# Reading the RlpA surface through antibody swaps

The antibody covers a mixed patch of its target, where short helices, strands and loops bring lysines together with greasy and aromatic side chains. The target is RlpA from a Marinimicrobia bacterium, a probable endolytic peptidoglycan transglycosylase, shown here as what may be one domain. The binder is an antibody Fv, with a heavy chain (HC) and a light chain (LC). All structures and effects below are computed by a predictive model, and none has been confirmed by experiment.

Target sequence: MVYKGISSYYGPKFHGKLTANGEIFDMYGVTAAHKEFPFNTVTRVTNENNGKSLIIRINDRGPYVGDRILDCSFGAAKKLGFVSEGTAPVKIEILEWGDGEYMHHD

Starting antibody sequence: VH: EVKLLESGGGLVQPGGSQKLSCAASGFTFSREWMSWVRQAPGKGLEWIGEIKHDGSTTNYTPSLKDKFIISRDNAKNTLYLQMSKVRSEDTALYYCAREGKKGMDYWGQGTTLTVSS VL: DIVMTQAAFSNPVTLGTSASISCRSSKSKDDEEDPTDPYWYLQKPGQSPQLLIYQDSNRYSGVPDRFSSSGSGTDFTLRISRVEAEDVGVYYCAQATISTYTFGGGTKLEIK

Modelled complex:
């Protein structure tokens, strides 16, 4: 399955906060948020402006702003080359659907 | 519904100590970072600092670092601000705020600390 | 330390017209080694602050689309189209790093 839309990335204040699946967010890592993809889905994300691609695991929910389809970590945005632009048009290819598991249990 | 209620303000003499509290409800307190912000009379907002959801990390505005200690008790859903050696310029309204994914999205109504001259 | 600079007052505005509030940071938001994000807050008379804009240009839930933010590098602008009486208050810009928040001095919006 292939999905297309606009990606943004998290700001620095999210670092150390809990993601929706219960992980501690590492802004320098390579992860992303999606509204509906099962947690731990593995994607190939391509920045359509420059052709750069990155394998990114879904561990959070969102974005809920406008038409954005993906919100990636700062580290992912840096590797995809859109930090200065703030957003980029992306193509998302599903490599493996995730199991939906939360990372922390009480 | 998210609610934050500050307490522990009042009149304090210069050089004294004070501990403010913030009671939280309507959300899972132990999963959220929290902030303290103050506002002196007629002045703007001044961020004091923050504490990680599990209490393991605190960060402060550098100029305030040695004056304040932020702590939390997740069993009691309570955030604390300990201050020492208070001066007249510490007279302010003290807010607690939830530091969510989108910023400080919920604020209490504040508690006033007045440092007598 | 980051310094956020705002004028203390905007020019008074007529209801229904647009207003702009400017903010300047001593540190660029586009630093790829030490990134920062701008925020906007409103404090209405007698109320606690409320979040308007987070992470540069995102409107917080329930904030009308007549509020928008733009800017680059060190300069940021909050724009309010069709100003309403309830928009009266003090607007604070802020910049967040991984470990700090810094507020500007606030800009009071007045209706004439």
């Amino acid at each position: 399955m292939v999905y297309k839309g606009i990606s943004s990335y998290y700001g620095p204040k999210f670092h150390g906060k809990l993601t929706a699946n219960g992980e501690i967010f590492d802004m320098y890592g390579v992860t992303a948020a999606h509204k509906e993809f099962p947690f731990n889905t593995v994607t190939r994300v391509t920045n359509e402006n420059n052709g750069k691609s990155l394998i990114i695991r879904i561990n959070d929910r969102g974005p809920y702003v406008g038409d954005r389809i993906l919100d990636c970590s700062f580290g992912a945005a840096k590797k995809l080359g859109f930090v200065s632009e703030g957003t980029a048009p992306v193509k998302i290819e599903i490599l493996e659907w995730g199991d939906g598991e939360y990372m922390h249990h009480d | 519904e998210v609610k934050l209620l500050e307490s522990g303000g009042g009149l304090v003499q210069p050089g004294g100590s004070q501990k403010l509290s913030c009671a939280a409800s309507g959300f899972t307190f132990s999963r959220e970072w929290m902030s303290w912000v103050r506002q002196a009379p007629g002045k703007g907002l001044e961020w004091i600092g923050e504490i990680k959801h599990d209490g393991s990390t605190t960060n402060y505005t550098p100029s305030l670092k040695d004056k304040f200690i932020i702590s939390r008790d997740n069993a009691k859903n309570t955030l604390y601000l300990q201050m020492s050696k208070v001066r007249s310029e510490d007279t302010a309204l003290y807010y607690c705020a939830r530091e969510g994914k989108k910023g400080m999205d919920y604020w209490g109504q504040g508690t006033t600390l007045t440092v007598s001259s | 330390d980051i310094v956020m600079t705002q004028a203390a007052f905007s020019n008074p505005v007529t209801l229904g017209t647009s207003a702009s509030i400017s903010c300047r940071s001593s540190k660029s938001k586009d630093d790829e080694e030490d990134p920062t994000d701008p925020y906007w807050y409103l404090q209405k008379p007698g109320q606690s602050p409320q979040l308007l804009i987070y992470q540069d240009s995102n409107r917080y839930s329930g904030v009308p689309d007549r509020f928008s933010s733009s800017g680059s590098g060190t300069d940021f602008t909050l724009r309010i189209s069709r100003v309403e009486a309830e928009d009266v208050g003090v607007y604070y810009c802020a910049q967040a790093t991984i470990s700090t928040y810094t507020f500007g001095g606030g800009t009071k919006l007045e209706i004439k």

Numbering runs sequentially along each chain, so it differs from the usual antibody schemes. On the target, K13 and F14 sit in a helix, K17, L18 and T19 in a strand, and K78, V83 and S84 in helices; P12 and the loop residues H15 and M27 lie nearby. In the starting model, the HC works mainly around K13 to L18, while the LC reaches from P12 and K13 to V83.

Each variant below is compared with the parent sequence, meaning the best design so far.

## HC E50->W / HC E99->Q

Q: HC E50, in CDR-H2, forms a salt bridge with target K13. HC E99, in CDR-H3, forms salt bridges with K13 and K17. What happens when a tryptophan and a glutamine replace them?

A: Predicted affinity is far lower, and the parent sequence stays as it was. The model finds no trustworthy placement for this variant, so its new contacts can't be read. A likely reason is charge: neither new side chain can pair with a lysine as glutamate does.

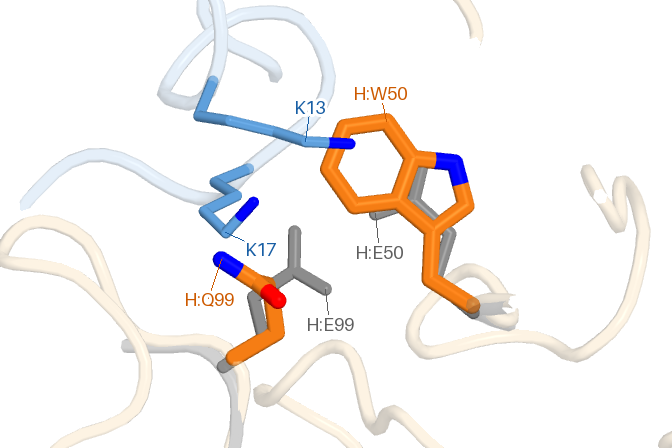
HC E50->W / HC E99->Q near target K13 and K17, with the old side chains gray, the new ones orange and the target residues blue, the variant being laid onto the earlier design's pose. These views use one predicted model apiece and draw its polar contacts as dashes; some don't hold up in repeat predictions, and the text doesn't count them.

## LC P38->M / LC T100->D

Q: LC P38, in CDR-L1, has no lasting contact with the target, and LC T100, in CDR-L3, only grazes K13. What do methionine and aspartate bring?

A: A predicted gain, so both swaps join the parent sequence. M38 still makes no lasting contact. The backbone of D100 now hydrogen-bonds to K13, as does the backbone of nearby LC T97. An acidic residue probably suits the surroundings of a lysine, though the two swaps are not separated.

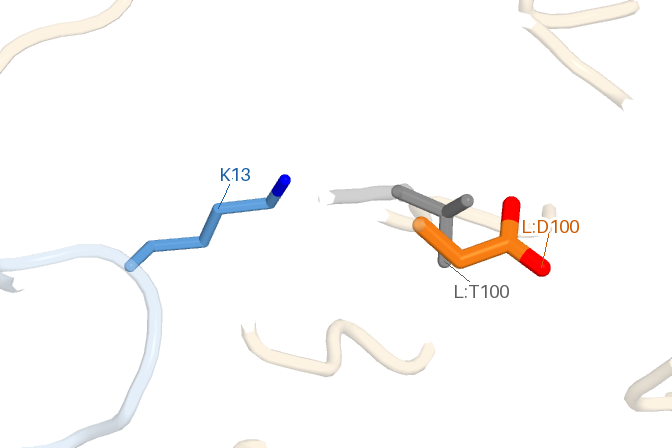
LC T100->D beside target K13.

## HC K101->M / LC D100->T

Q: HC K101, in CDR-H3, packs against target F14, and LC D100 holds K13 through its backbone. How does the design fare with methionine at the first position and threonine back at the second?

A: Predicted affinity is lower, and neither swap is kept. M101 packs on F14 and also K17, but T100 merely grazes K13, and the LC T97 backbone bond to K13 disappears. The weaker hold on K13 may explain the loss, although the missing lysine charge at HC 101 could also contribute.

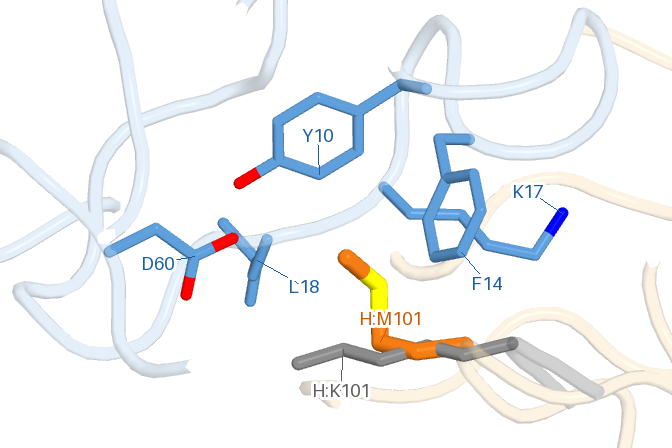
HC K101->M, with target Y10, F14, K17, L18 and D60.

## HC R31->S / LC I98->G

Q: HC R31, in CDR-H1, packs on L18 and D106 and forms a salt bridge with D106. LC I98, in CDR-L3, packs on P12, H15, M27 and Y28, and its backbone hydrogen-bonds to K13. Can serine and glycine stand in?

A: The model expects a large loss, and the parent sequence is unchanged. No reliable pose emerges to show what the new residues touch. Both are much smaller, and serine carries no charge, so lost packing and lost pairing with D106 are plausible causes.

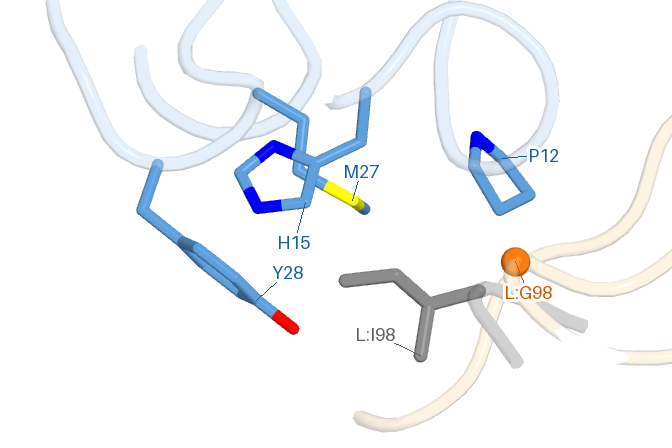
LC I98->G, with target P12, H15, M27 and Y28.

## HC E99->N / LC I98->T

Q: HC E99 now forms its salt bridge with K17 alone, while LC I98 keeps the packing and backbone bond just described. What do asparagine and threonine do here?

A: This variant brings a predicted loss and is set aside. N99 has only a glancing contact with K17. T98 keeps its backbone bond to K13 and its packing on P12 and M27, but no longer packs on H15 or Y28. LC Q55 gains a hydrogen bond to the backbone of Y9. Asparagine's lack of charge and threonine's smaller greasy surface both fit the result.

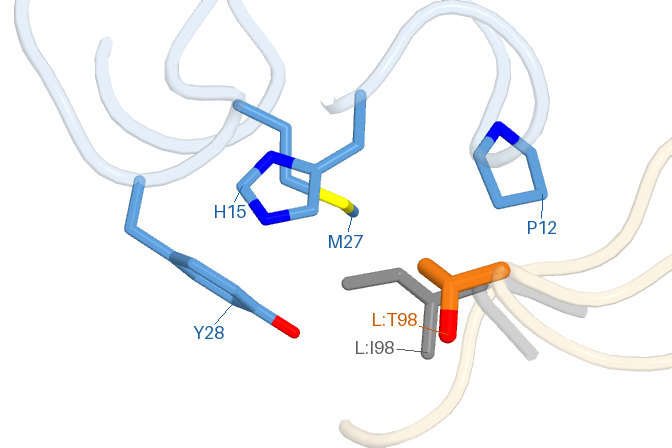
LC I98->T, with target P12, H15, M27 and Y28.

## HC K52->P / LC S99->L

Q: HC K52, in CDR-H2, lightly brushes G16 and I24, and LC S99, in CDR-L3, does the same to K13. Do proline and leucine change much?

A: Predicted affinity is about the same, and the parent sequence is retained. P52 loses its light contact, while L99 still only brushes K13. The model also drops the HC W33 bond to the G16 backbone, the LC T97 backbone bond to K13 and the packing of LC I98 on H15. These contacts do not explain why the prediction holds level.

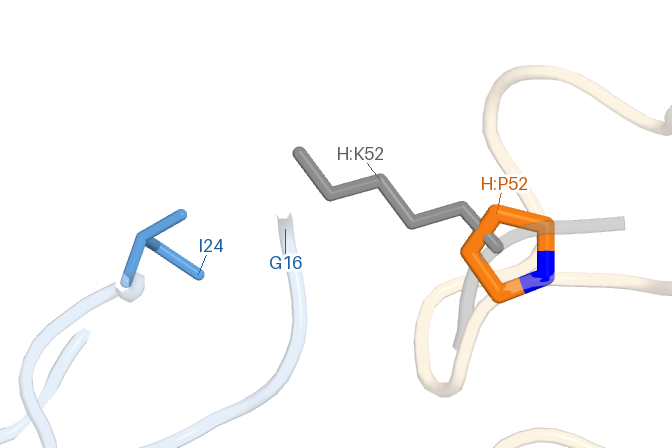
HC K52->P, with target G16 and I24.

## HC R31->K / HC K101->M

Q: HC R31 packs on L18 and pairs with D106, and HC K101 packs on F14. What follows when lysine takes the first place and methionine the second?

A: Predicted affinity drops steeply, and the parent sequence stands. K31 still packs on L18 but loses D106, while M101 packs on F14 and K17. Lysine keeps the positive charge, so charge alone does not seem to replace arginine here. The part played by each swap remains unresolved.

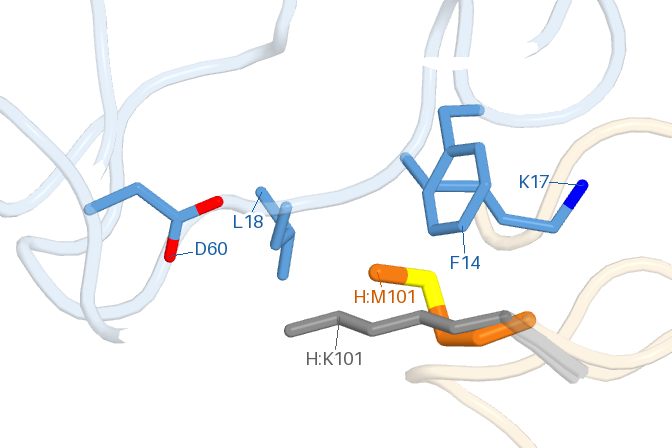
HC K101->M, with target F14, K17, L18 and D60.

## LC K29->Y / LC D56->L

Q: LC K29, in CDR-L1, and LC D56, in CDR-L2, have no lasting contact with the target. Can tyrosine and leucine at these places matter?

A: Yes: predicted affinity is higher, and both swaps are carried forward. Neither new residue touches the target. Elsewhere, HC K101 now packs on Y10 and bonds to the R61 backbone, and the LC D37 side chain bonds to the K13 backbone, while LC P35 stops packing on M27. Any benefit is probably indirect, but the contacts don't show how it arises.

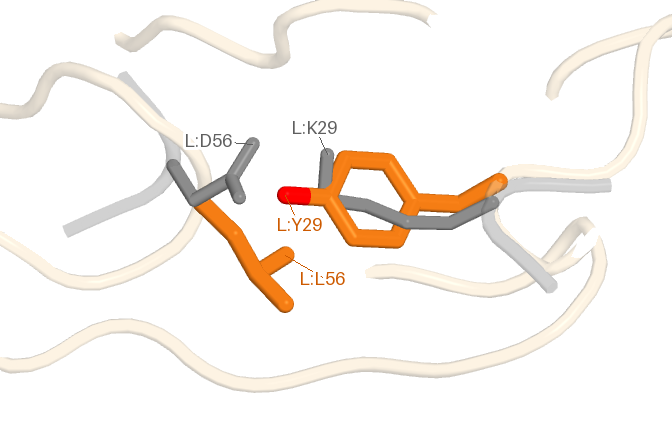
LC K29->Y / LC D56->L, with no target residue close enough to be drawn.

## HC G100->I / LC Y101->M

Q: HC G100, in CDR-H3, sits at the edge of contact with K17, and LC Y101, in CDR-L3, packs on K13. How do isoleucine and methionine compare?

A: A predicted loss, and the parent sequence is not altered. I100 gets no closer to K17, and M101 still packs on K13, but the LC D37 bond to the K13 backbone is gone. Methionine lacks tyrosine's aromatic ring, which may make it a poorer partner for the lysine.

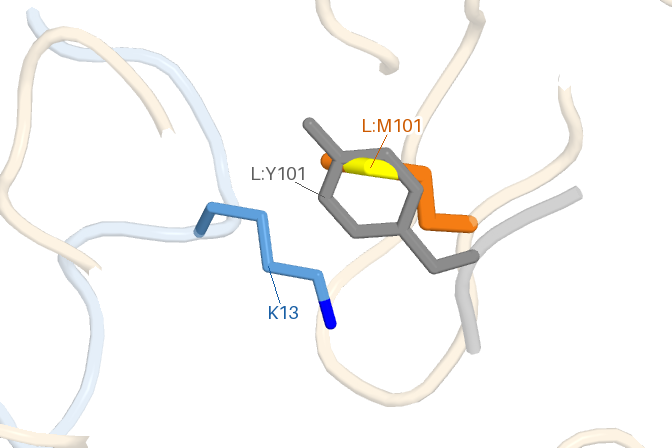
LC Y101->M beside target K13.

## HC K102->L / LC E32->Y

Q: HC K102, in CDR-H3, has no lasting contact with the target. LC E32, in CDR-L1, packs on V83 and S84 and hydrogen-bonds to S84. What do leucine and tyrosine change?

A: Predicted affinity rises, and the parent sequence takes up both swaps. L102 still makes no lasting contact. Y32 keeps the packing on V83 and S84 but gives up the hydrogen bond. A broad aromatic ring plausibly suits V83 better than a charged side chain, though HC L102 may also contribute.

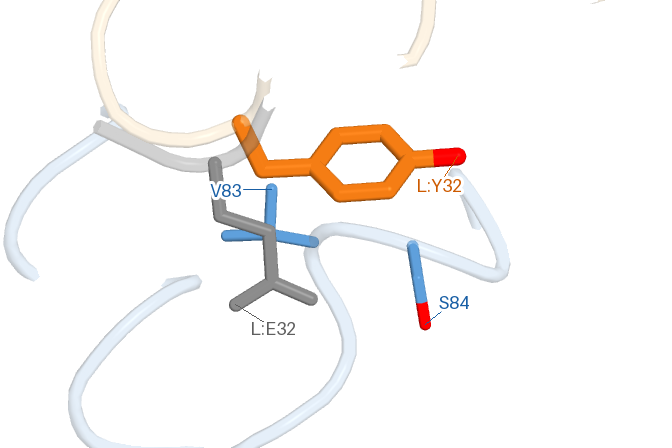
LC E32->Y, with target V83 and S84.

## HC R31->Y / LC Y54->E

Q: HC R31 now packs on L18 and hydrogen-bonds to the T19 backbone. LC Y54, a framework residue, packs on V65. What do tyrosine and glutamate do in their place?

A: The prediction is a loss, so neither is adopted. Y31 packs on L18 without the T19 bond, and E54 has no lasting contact. HC E99 and the HC G100 backbone gain contacts with K17, but LC N58 loses R68, LC P35 loses P12 and the LC T97 backbone loses K13. A charged glutamate is likely a poor match for greasy V65.

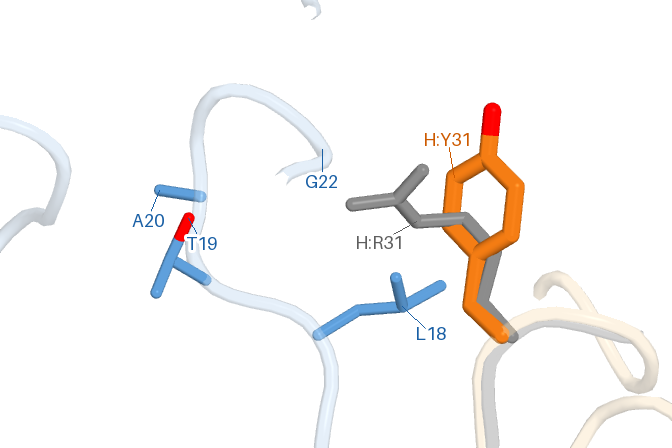
HC R31->Y, with target L18, T19, A20 and G22.

## LC D37->H / LC Y101->D

Q: LC D37, in CDR-L1, packs on G11 and P12, and its side chain bonds to the K13 backbone. LC Y101 packs on K13. What if histidine and aspartate take over?

A: Predicted affinity is far lower, and the parent sequence is kept. The whole pose shifts. H37 packs on Y9 and P12 without the K13 bond, while D101 forms a salt bridge with K13. HC R31 loses L18 and T19, and HC W33 loses its G16 bond. The new charge pair apparently cannot make up for the disruption.

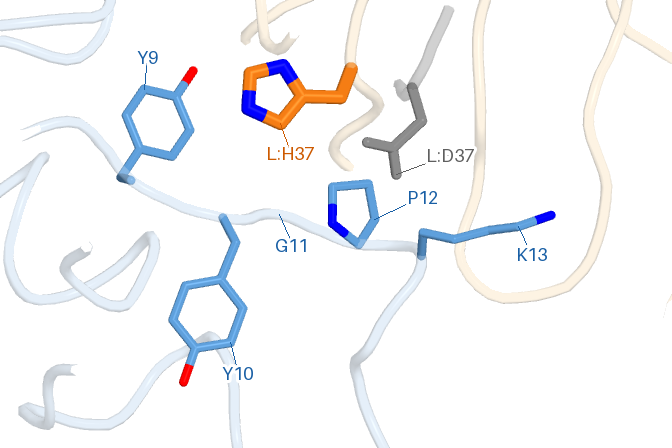
LC D37->H, with target Y9, Y10, G11, P12 and K13.

## HC R31->K / LC D37->S

Q: HC R31 holds L18 and the T19 backbone, and LC D37 holds G11, P12 and the K13 backbone. Do lysine and serine preserve this?

A: They do not, and a large predicted loss leaves the parent sequence in place. K31 packs on L18 and D106 but lacks the T19 bond, and S37 only skims its old partners. HC K101 gains a bond to Y10, and LC Q55 one to the G11 backbone. Serine is shorter than aspartate and uncharged, which may explain its weaker grip.

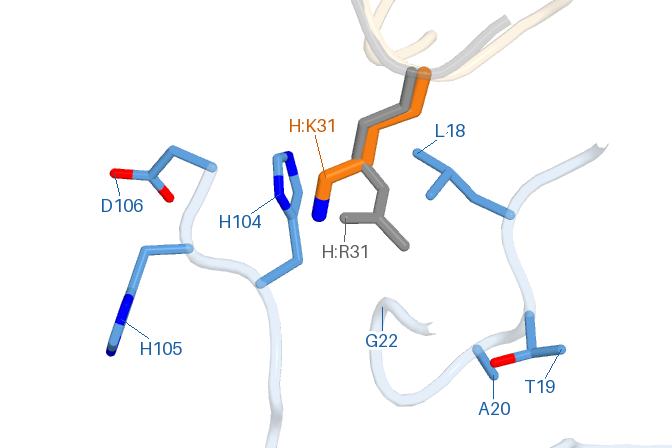
HC R31->K, with target L18, T19, A20, G22, H104, H105 and D106.

## LC E33->W / LC Y54->E

Q: LC E33, in CDR-L1, forms a salt bridge with K78, and LC Y54 packs on V65. How do tryptophan and glutamate perform?

A: Poorly: the predicted loss is large, and the parent sequence remains. W33 scarcely meets K78, and E54 again leaves V65 without a partner. HC R31 also loses its T19 bond. Tryptophan cannot supply the negative charge that pairs with K78, a probable part of the cause.

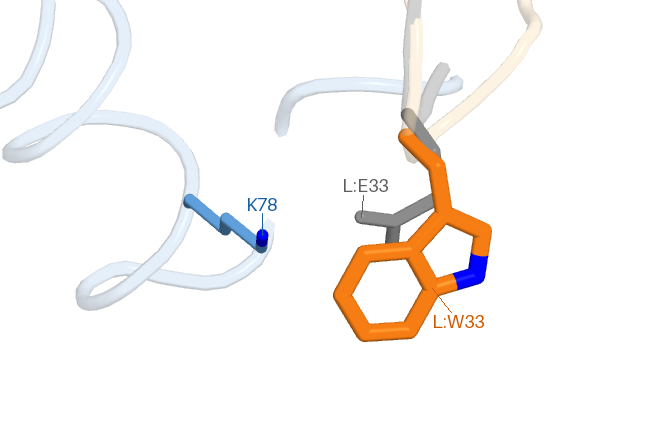
LC E33->W beside target K78.

## LC Y32->M / LC D37->G

Q: LC Y32 packs on V83 and S84, and LC D37 makes the contacts with G11, P12 and K13 described above. Are methionine and glycine adequate?

A: The model says no, with a large predicted loss, and the parent sequence does not change. M32 packs on V83 alone, and G37 just grazes P12. The HC E99 salt bridge with K17 is also lost. Glycine has no side chain with which to bond to the K13 backbone, a likely contributor.

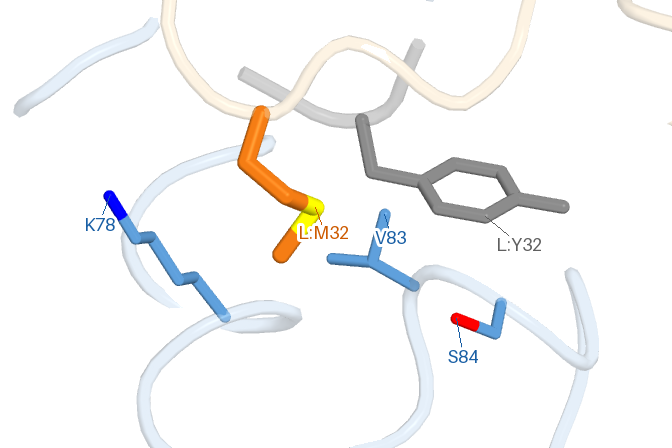
LC Y32->M, with target K78, V83 and S84.

## HC R31->N / LC T97->P

Q: HC R31 packs on L18 and bonds to the T19 backbone, and the LC T97 backbone bonds to K13. What do asparagine and proline do?

A: Predicted affinity falls sharply, and both swaps are dropped. N31 keeps L18 but not T19. P97 only brushes P12 and K13, and the LC E33 salt bridge with K78 disappears. Proline's rigid ring constrains the backbone, which may be why the K13 bond is lost.

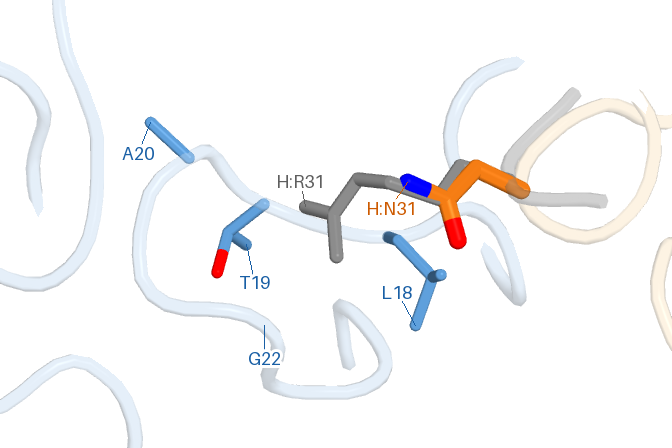
HC R31->N, with target L18, T19, A20 and G22.

## The best design

Q: Which sequence comes out ahead?

A: The one carrying HC K102->L and LC K29->Y, E32->Y, P38->M, D56->L and T100->D. Its predicted affinity is far higher than that of the starting antibody, and its modelled interface is confident. Whether it truly binds is unknown.

Final antibody sequence: VH: EVKLLESGGGLVQPGGSQKLSCAASGFTFSREWMSWVRQAPGKGLEWIGEIKHDGSTTNYTPSLKDKFIISRDNAKNTLYLQMSKVRSEDTALYYCAREGKLGMDYWGQGTTLTVSS VL: DIVMTQAAFSNPVTLGTSASISCRSSKSYDDYEDPTDMYWYLQKPGQSPQLLIYQLSNRYSGVPDRFSSSGSGTDFTLRISRVEAEDVGVYYCAQATISDYTFGGGTKLEIK

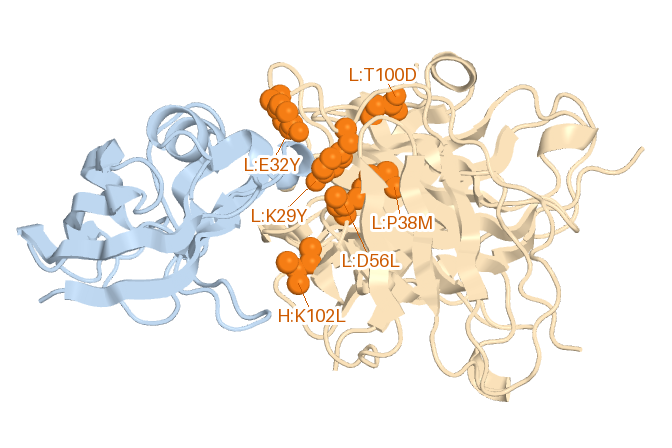
The whole final complex, with the target pale blue, the binder pale orange and the side chains that differ from the start shown as orange spheres.

## What this target wants from a binder

Q: Which positions carry the interface, and what should they hold?

A: The predictions favor acids facing the lysines: HC E50 toward K13, HC E99 toward K17 and LC E33 toward K78. Every neutral replacement tried there comes with a loss. LC D37 also looks valuable, since histidine, serine and glycine all lose its bond to the K13 backbone.

At HC 31 the predictions favor arginine. Serine, lysine, tyrosine and asparagine all accompany losses, and wherever a pose can be read, L18 packing survives while arginine's polar contact does not. HC K101 is best left as lysine, as methionine appears only in losing variants.

On the LC, the predictions favor bulky, greasy I98 against P12 and M27, and aromatic residues at 32 near V83, 54 near V65 and 101 on K13.

Q: What should be avoided?

A: Small residues at LC 98, a charge at LC 54 facing V65, and proline at LC 97. An acid near K13 is no guarantee either: aspartate arrives with a gain at LC 100 but with a large loss at LC 101. Every variant pairs two swaps, so each lesson about a single position is an inference rather than an isolated effect.